Mutating an antibody Fv against Staphylococcus oligoendopeptidase F

The target was this sequence from Staphylococcus oligoendopeptidase F: MGLNNIFKDDEAFEAAFKEVENELGKEEQFKGHIGDSAETLYNALELEDTLGTKLEKYNVYAHLKQDQDTTNDKYTGMESRAHQLIIKFSSAWSFLVPEIYKLMKIKFNHL

The starting Fv, with its heavy and light chains each numbered sequentially, was: VH: EVKLVESGPELKKPGETVKISCKASGFNFRYFNINWVKQAPGKGLKWMGWILVAFGITTYADDFKGRFAFSLETSASTAYLQINNLKNEDTATYFCARGRIDDYPLDYWGQGTTLTVSS VL: DIVMTQAPATLSVTPGDRVSLSCRASQSVDNNLYWYQQKSHESPRLLLKYASQLASGIPSRFSGSGSGSDFTLTINSVEPEDVGMYYCQNNYDLIATFGGGTKLEIK

A model of the two together, with the target as the first chain:
């Protein structure tokens, strides 16, 4: 897997990374609302998937850069920031699975 | 067109392992769960459990907690059923079926995979 | 787990007959009840959802009624192609349960 297939360069990585950082917080519109409509459910799933996929790319890029030059503190820091953002993302979206289960239980059982 | 295509027939011996695939097409795989249903020869349908595709989270019916594992290859829109330490009573047809996360009925089914376990 | 009991086990009929298949749940499930048809050597297909709603492409001779714990699938005028097994199914607490099935056959 070539690094250029993930990001052109480190600047492209940093720009994309910042975009996802700015997208965190948008999950708040869905908290408590997953059962409101099919549209709300699917919009939440789509945003979660989009952000998660981007974060996976960041993690892969940072890891491969660090593997190519294990003595460069820039890439150790890049990998650490990618890991921290994944943790923040997981925490921010931790409501999603429980609310989906609640929705499914309501639909399969009476209220 | 919505399709679920399962892997072909399997002939196994007790103690072996089998992995059955269910390839989905024609719909957004992440919006569904994949259910597995066992039908022993001449018997009825028995629900084994499901996997929530978006998150890879599994639920197993009580009789299928242990030797049975559901998994996904999301990039290939494929669900898997693995059965370890096969027993003669595992001889059955295994169906995959989809259910929507927000609407339960199993509206599309695979063609079934016949597994024969003989000693 | 909810136990789903279907009756009769086998129903032998003549084409054109009106038939009813029974499904009983061990506790109330409101209208959270689904019916499936399985013809010989085929996979099951969804017939009815929420006790009474026809699934896409299902002929209008099929109908469903009931709520709570007692449900009925009715075939208004049986056709030879209706031969097969019929299963009811309910979910409770994300656990699905099928009935034992009713075999429909032509005399």
């Amino acid at each position: 897997m070539g690094l250029n297939n993930i990001f052109k360069d480190d600047e492209a990585f940093e720009a994309a990374f910042k975009e996802v950082e700015n997208e965190l917080g948008k999950e708040e519109q869905f908290k408590g609302h997953i059962g409101d409509s099919a549209e709300t459910l699917y919009n939440a799933l789509e945003l979660e998937d989009t952000l998660g996929t981007k974060l996976e790319k960041y993690n892969v890029y940072a890891h491969l850069k660090q593997d190519q030059d294990t003595t460069n503190d820039k890439y150790t820091g890049m990998e650490s920031r990618a890991h921290q953002l994944i943790i923040k993302f997981s925490s921010a979206w931790s409501f999603l699975v429980p609310e989906i289960y609640k929705l499914m239980k309501i639909k399969f059982n009476h209220l | 067109e919505v399709k679920l295509v399962e892997s072909g027939p399997e002939l196994k011996k007790p103690g072996e392992t089998v992995k059955i695939s269910c390839k989905a097409s024609g719909f957004n795989f992440r919006y569904f769960n994949i259910n597995w249903v066992k039908q022993a020869p001449g018997k009825g349908l028995k629900w084994m459990g499901w996997i929530l595709v978006a998150f890879g989270i599994t639920t197993y019916a009580d009789d299928f907690k242990g030797r049975f594992a559901f998994s996904l290859e999301t990039s290939a829109s494929t669900a898997y059923l693995q059965i370890n330490n096969l027993k003669n009573e595992d001889t059955a047809t295994y169906f995959c079926a989809r259910g929507r996360i927000d609407d339960y009925p199993l509206d599309y089914w695979g063609q079934g995979t016949t597994l024969t376990v003989s000693s | 787990d909810i136990v789903m009991t279907q009756a009769p086990a086998t129903l032998s009929v003549t084409p054109g007959d009106r038939v009813s298949l029974s499904c009983r749940a061990s506790q109330s499930v409101d209208n959270n009840l689904y019916w499936y048809q399985q013809k010989s050597h085929e996979s099951p297909r969804l017939l009815l959802k929420y006790a009474s709603q026809l699934a896409s492409g299902i002929p209008s001779r099929f109908s469903g009624s009931g709520s709570g714990s007692d449900f009925t699938l009715t075939i208004n005028s049986v056709e030879p192609e209706d031969v097969g097994m019929y299963y009811c199914q309910n979910n409770y607490d994300l656990i699905a349960t099928f009935g034992g099935g009713t075999k429909l056959e032509i005399k």

Nothing was measured experimentally; all structures and binding effects are computational predictions.

The first mutant combined heavy Y104P with light N32D, and its interface was predicted to bind better than that of the starting design. Heavy Y104 and light N32 had both rested against target F108, with the asparagine also hydrogen bonding to its backbone. Neither replacement kept a steady contact, and light Y92 came away from target N109, so the contacts did not explain the gain. Proline may have helped by restricting the shape of CDR-H3, but it was not tested alone. This mutant became the baseline, the design on which further mutations were made and judged.

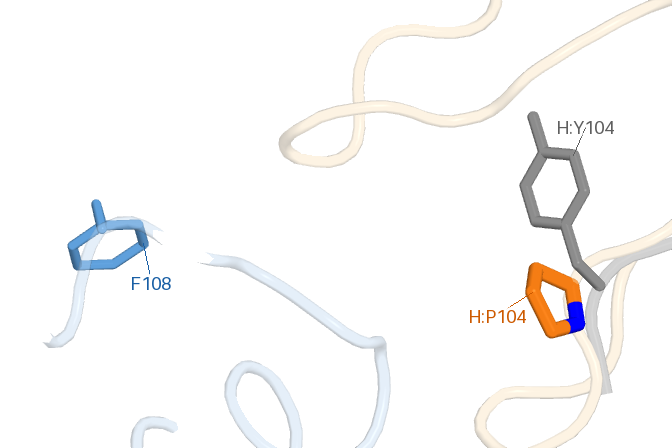
Heavy Y104P is shown beside target F108, with the old side chain in gray, the new one in orange and the target in blue. In every panel, a dashed line is a polar contact in that particular model; some don't hold up in repeat predictions, and the text doesn't count them.

With heavy R100N and light L94F, the predictions suggested that the Fv might well bind far less tightly than the baseline. Heavy R100 had lain against target Y42 and hydrogen bonded to it. The shorter asparagine did neither, and heavy D102 also lost its bond to that tyrosine. Light F94 kept the leucine's contacts with target Y101 and M104 and added K105 and F108. Either the losses outweighed this wider contact or the ring itself fitted poorly. Both mutations were dropped.

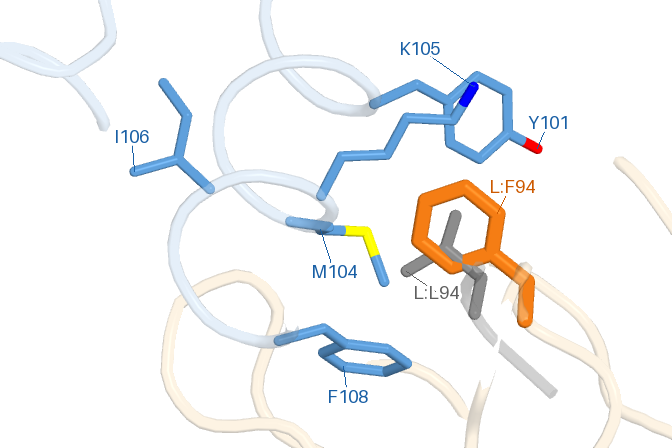
Light L94F is shown with target Y101, M104, K105 and F108.

Heavy Y31H with light D93G held the advantage over the baseline in predicted binding. Histidine gave up the tyrosine's packing against target L45 and E46, but still met Y42 and hydrogen bonded to E46, so a smaller polar ring appeared sufficient. Heavy R100 stopped packing against target Y42. Light 93 only grazed the target before and after, although glycine may have eased the backbone of CDR-L3. Neither mutation could be credited alone, and both entered the baseline.

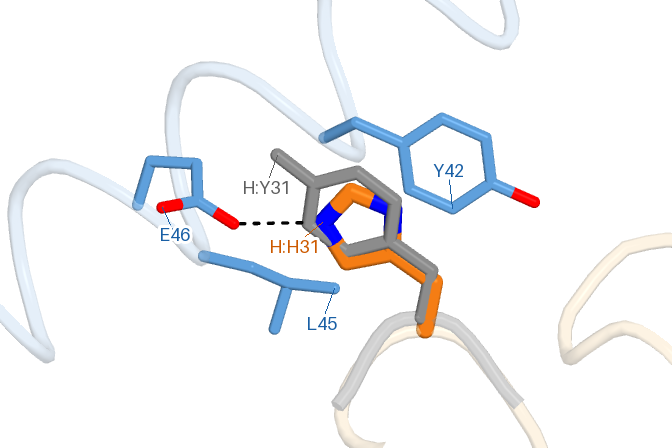
Heavy Y31H is shown with target Y42, L45 and E46.

For the mutant carrying heavy I101L and light G93T, the modelled interface bound worse. Heavy I101, in CDR-H3, had sat against the hydrophobic target residues L41 and M104, whereas leucine only brushed that patch. The two side chains are the same size, which suggested that the position of the branch mattered. However, light T93, which made no steady contact, could also have constrained its loop, and heavy N28 lost a hydrogen bond to target E46. The baseline was retained.

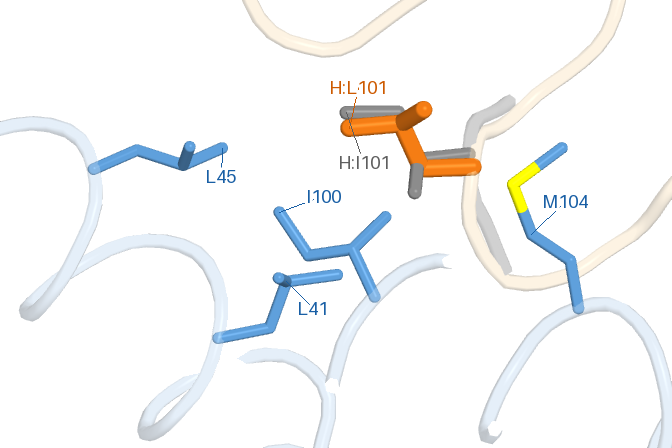
Heavy I101L is shown among target L41, L45, I100 and M104.

Taken together, heavy R30Q and heavy I57V were expected to make binding far weaker than the baseline's. Heavy R30, in CDR-H1, had formed salt bridges with target E48 and D49, while heavy I57, in CDR-H2, had touched target V97. The mutant could not be placed reliably on the target, so its contacts were unknown. Removing a positive charge beside two carboxylates was a plausible cause, as was shortening a hydrophobic side chain. Neither mutation was kept.

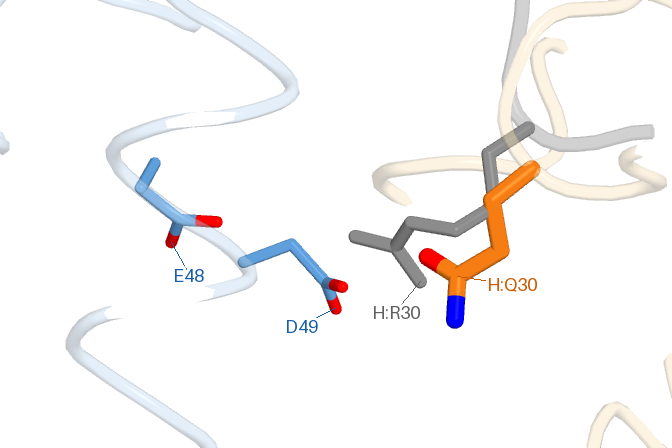
Heavy R30Q is shown with target E48 and D49.

When heavy G99Q and light D32I were set against the baseline, computed binding favored the mutant. Glutamine reached target F108 from a CDR-H3 position where glycine had made no lasting contact. In CDR-L1, light D32 had only skimmed target F108 and N109, whereas isoleucine settled against H110. Better coverage of this end of the target may have outweighed the loss of the heavy R100 hydrogen bond to target Y42 and of the heavy D102 contact with target L41. Both mutations were carried forward.

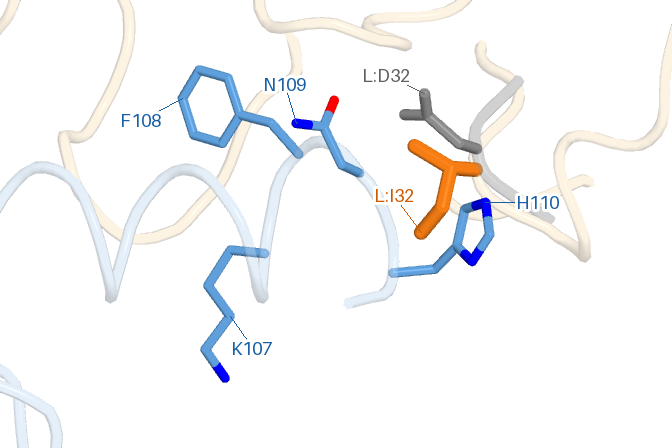
Light D32I is shown with target K107, F108, N109 and H110.

For heavy D103S with light I32W, the interface was predicted to bind about as well as before. Heavy 103 stayed at the fringe of target F108 with either side chain. The tryptophan spread across target I106, K107, F108 and N109, but gave up the isoleucine's contact with H110. The larger footprint brought no evident benefit, perhaps because one useful contact had been traded for others, and the baseline stood.

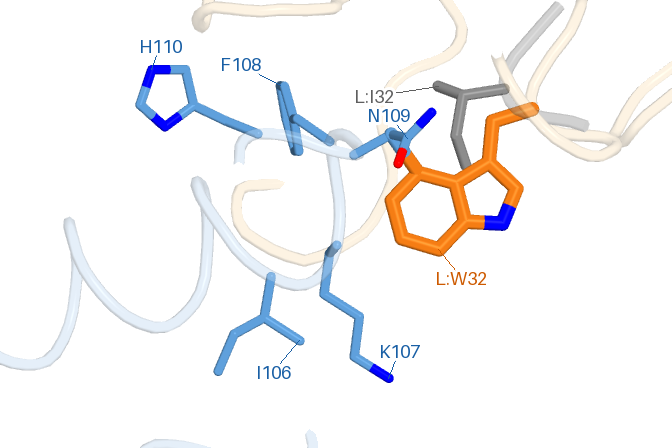
Light I32W is shown along target residues I106 to H110.

The mutant with heavy D102Y and light L94R was expected to bind far less tightly than the baseline. Light L94 had nestled among target Y101, M104, K105 and F108, with a backbone hydrogen bond to N109. Arginine kept only the contact with target F108, and its charge probably suited neither the hydrophobic patch nor the nearby lysine. Heavy Y102 exchanged target L103 for A38, Y42 and K107, hydrogen bonding to Y42, while heavy Q99 and light D30 lost their packing. The pair was discarded.

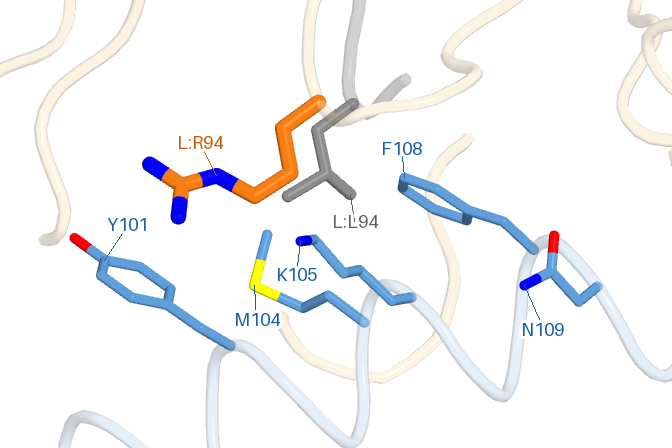
Light L94R is shown with target Y101, M104, K105, F108 and N109.

Comparing heavy I101G and light D30E with the baseline gave the baseline a large advantage in predicted binding. No dependable model of the complex emerged, so only the old contacts offered clues. Glycine removed the side chain that had met target L41 and M104, and probably loosened CDR-H3. Glutamate kept the charge of light D30, but its extra length might have disturbed the hydrogen bond to target H110. Neither mutation was adopted.

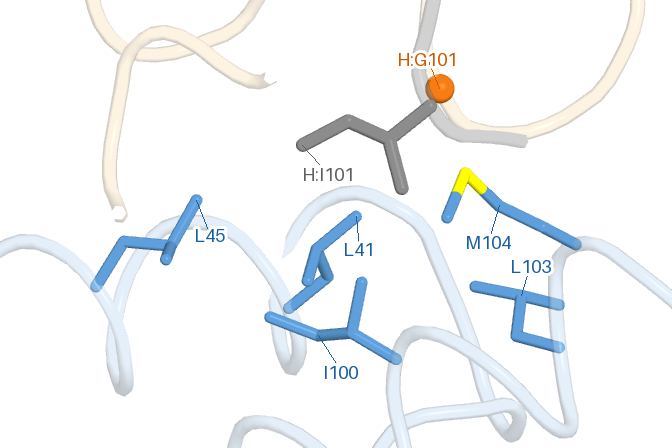
Heavy I101G is laid onto the earlier design's pose, beside target L41, L45, I100, L103 and M104.

With heavy N33L and heavy T58P, the modelled interface bound much as the baseline did. Leucine pressed against target M104 and F108, which the asparagine had scarcely reached, and heavy 58 made no steady contact in either form. Meanwhile, heavy D102 left target L103 and light L94 left target Y101. These losses may have cancelled the new hydrophobic packing. The baseline was unchanged.

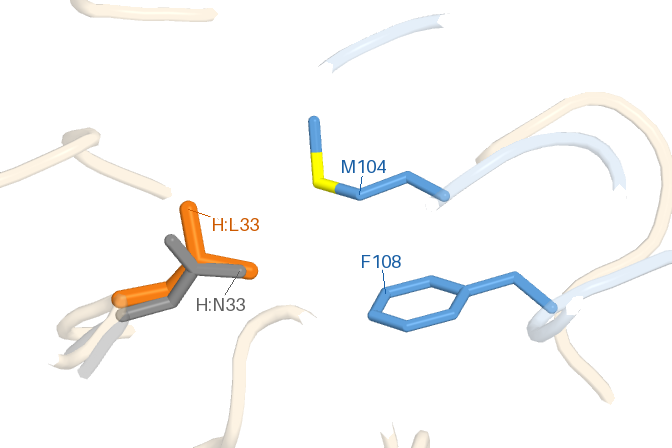
Heavy N33L is shown with target M104 and F108.

Heavy L52M and light I32D gave a mutant that, by prediction, might well bind less tightly than the baseline. Methionine turned the leucine's glancing contacts with target I100 and Y101 into firmer ones, and light D32 still lay against target H110. The only packing lost was between heavy H31 and target E46, so the contacts explained little. Confining a flexible methionine or shielding a carboxylate from water could each have carried a cost. Both mutations were set aside.

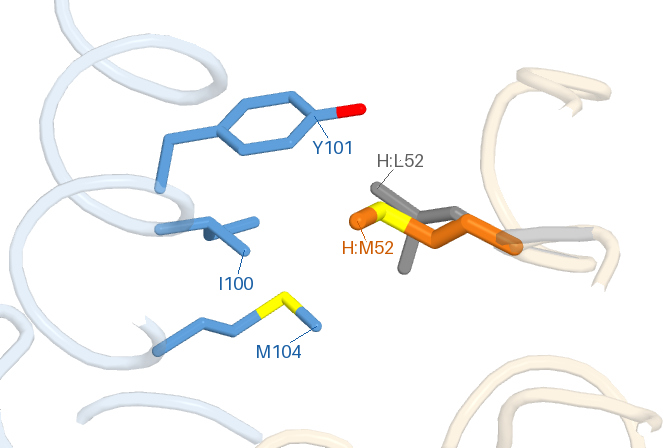
Heavy L52M is shown with target I100, Y101 and M104.

Between the mutant with heavy R30Y and light I32F and the baseline, computed binding favored the baseline. The tyrosine lay against target L45 and D49 and hydrogen bonded to E48, but a neutral ring could not reproduce the arginine's salt bridge to D49. Light F32 met target K107, F108 and N109 instead of H110, and light D30 lost its packing there too. Either the missing charge or the rearranged light chain contacts could have been responsible, and neither mutation was kept.

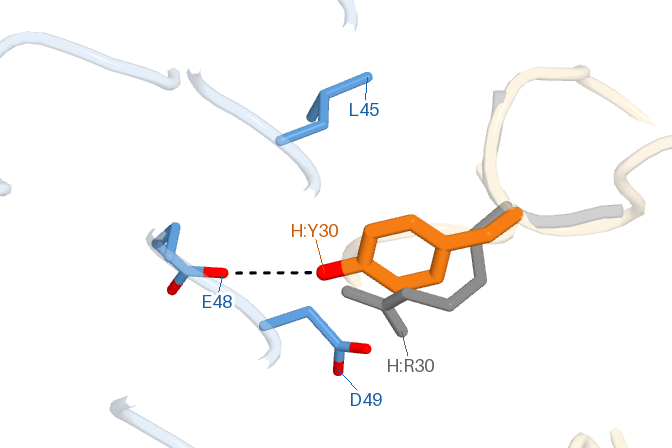
Heavy R30Y is shown with target L45, E48 and D49.

For heavy F55S with heavy R100Q, the interface was predicted to bind worse. Heavy F55, in CDR-H2, had covered a hydrophobic patch formed by target L45, L96, V97 and I100, where the small, polar serine only grazed V97. Heavy 100 made marginal contacts as either arginine or glutamine. Loss of the ring therefore seemed the likelier cause, and new contacts from heavy H31, L52 and D102 apparently did not compensate. The baseline remained in place.

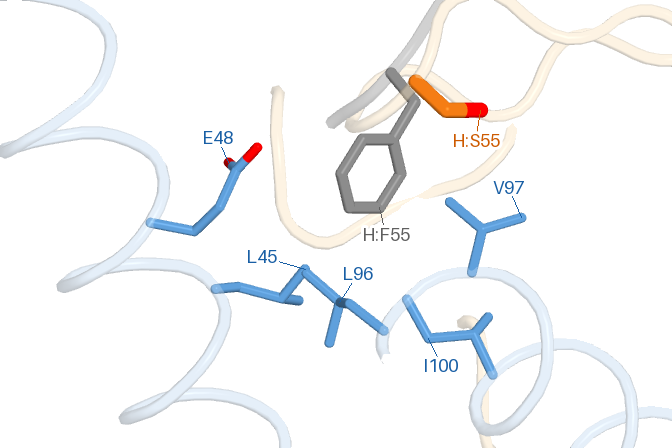
Heavy F55S is shown with target L45, L96, V97 and I100.

Taken together, heavy R30S and heavy I101T were expected to leave the Fv bound far less tightly than the baseline. Serine lost the salt bridge to target D49 and only brushed L45. Threonine, branched like isoleucine, still met target L41 and M104, but brought a hydroxyl group to a nonpolar surface. The large drop may thus have combined a lost charge pair with a poorer hydrophobic match. Both mutations were rejected.

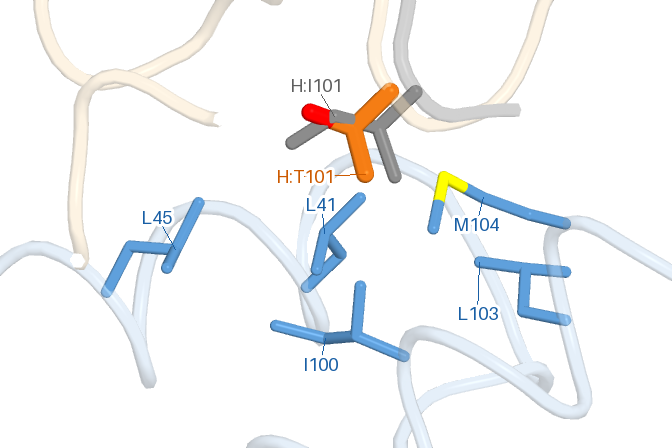
Heavy I101T is shown among target L41, L45, I100, L103 and M104.

When heavy H31F and heavy R100S were weighed against the baseline, the advantage in predicted binding went to the baseline. Phenylalanine touched target Y42 and L45 but had no polar group to replace the histidine's hydrogen bond to E46. That loss offered the simplest explanation, although heavy D102 also parted from target L103. Heavy S100, like the arginine, made only faint contacts, but could have altered the loop. The pair was not retained.

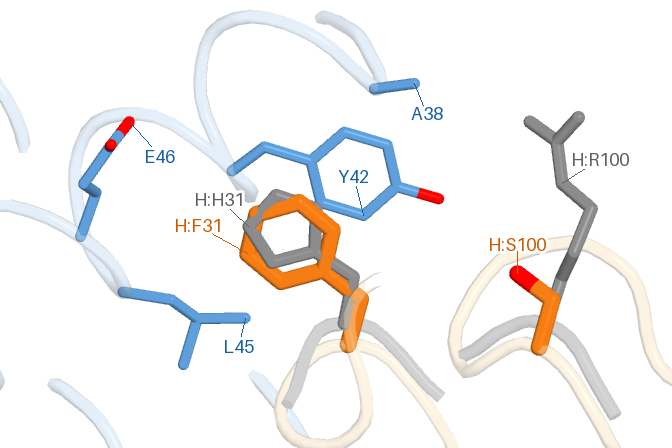
Heavy H31F and heavy R100S are shown with target A38, Y42, L45 and E46.

For light D30Q with light I32T, the modelled interface bound about the same as the baseline's. Glutamine preserved the hydrogen bond to target H110, though not the aspartate's packing, and threonine rested against that histidine as isoleucine had. This edge of the interface seemed to require neither a negative charge nor a strongly hydrophobic side chain. The baseline was kept.

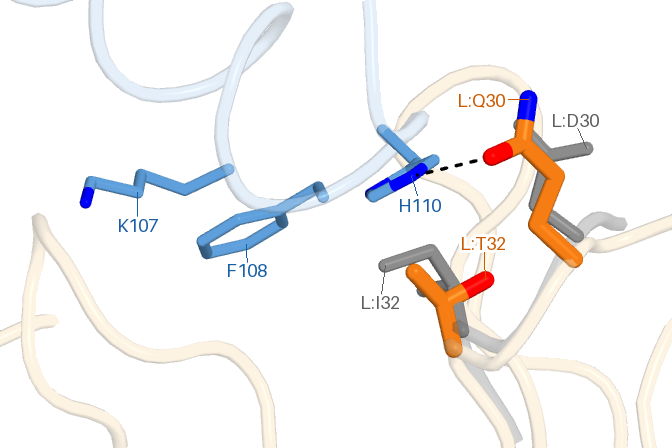
Light I32T and light D30Q are shown with target K107, F108 and H110.

The best design therefore carried heavy Y31H, G99Q and Y104P, together with light D93G and N32I, the latter reached by way of aspartate. It was predicted to bind far better than the starting Fv, and its interface was modelled with confidence.

Its sequence was: VH: EVKLVESGPELKKPGETVKISCKASGFNFRHFNINWVKQAPGKGLKWMGWILVAFGITTYADDFKGRFAFSLETSASTAYLQINNLKNEDTATYFCARQRIDDPPLDYWGQGTTLTVSS VL: DIVMTQAPATLSVTPGDRVSLSCRASQSVDNILYWYQQKSHESPRLLLKYASQLASGIPSRFSGSGSGSDFTLTINSVEPEDVGMYYCQNNYGLIATFGGGTKLEIK

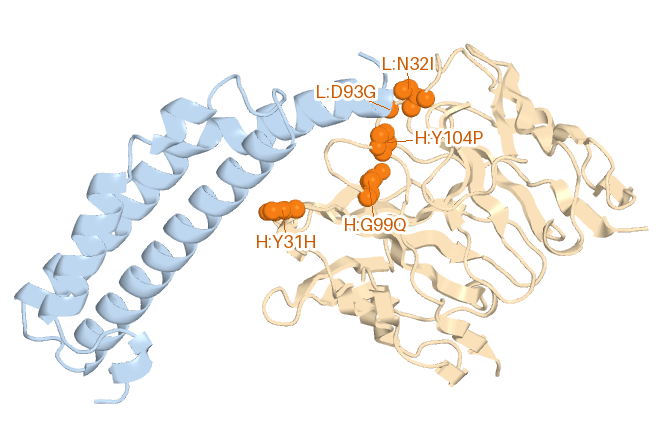
The final complex is shown with the target in pale blue, the binder in pale orange and the side chains that differ from the start as orange spheres.

Because the mutations came in pairs, the preferences at single positions remained inferences. Overall, the predictions favored a hydrophobic center laid across the target's helices: an aromatic ring at heavy 55 against target L45, L96, V97 and I100, isoleucine at heavy 101 against target L41 and M104, and leucine at light 94 among target Y101, M104, K105 and F108. Heavy W50 and I57 extended this surface, while heavy Q99, heavy P104 and light N91 gathered around target F108. On the acidic flank, the predictions favored a positive charge at heavy 30 for target D49 and a hydrogen-bonding ring at heavy 31 for target E46. At the other end, they favored backbone hydrogen bonds from light G93 and L94 to target N109, with more latitude at light 30 and 32 near target H110.

The changes to avoid, on these predictions, were neutralizing heavy R30, removing the hydrogen bond donor at heavy 31, shrinking or reshaping the central hydrophobic side chains, and putting polar or charged groups in their place. Heavy R100 also seemed worth keeping despite its faint final contacts, since every mutant that replaced it fared worse. Touching more of the target was not enough to improve predicted binding when these interactions were given up in exchange.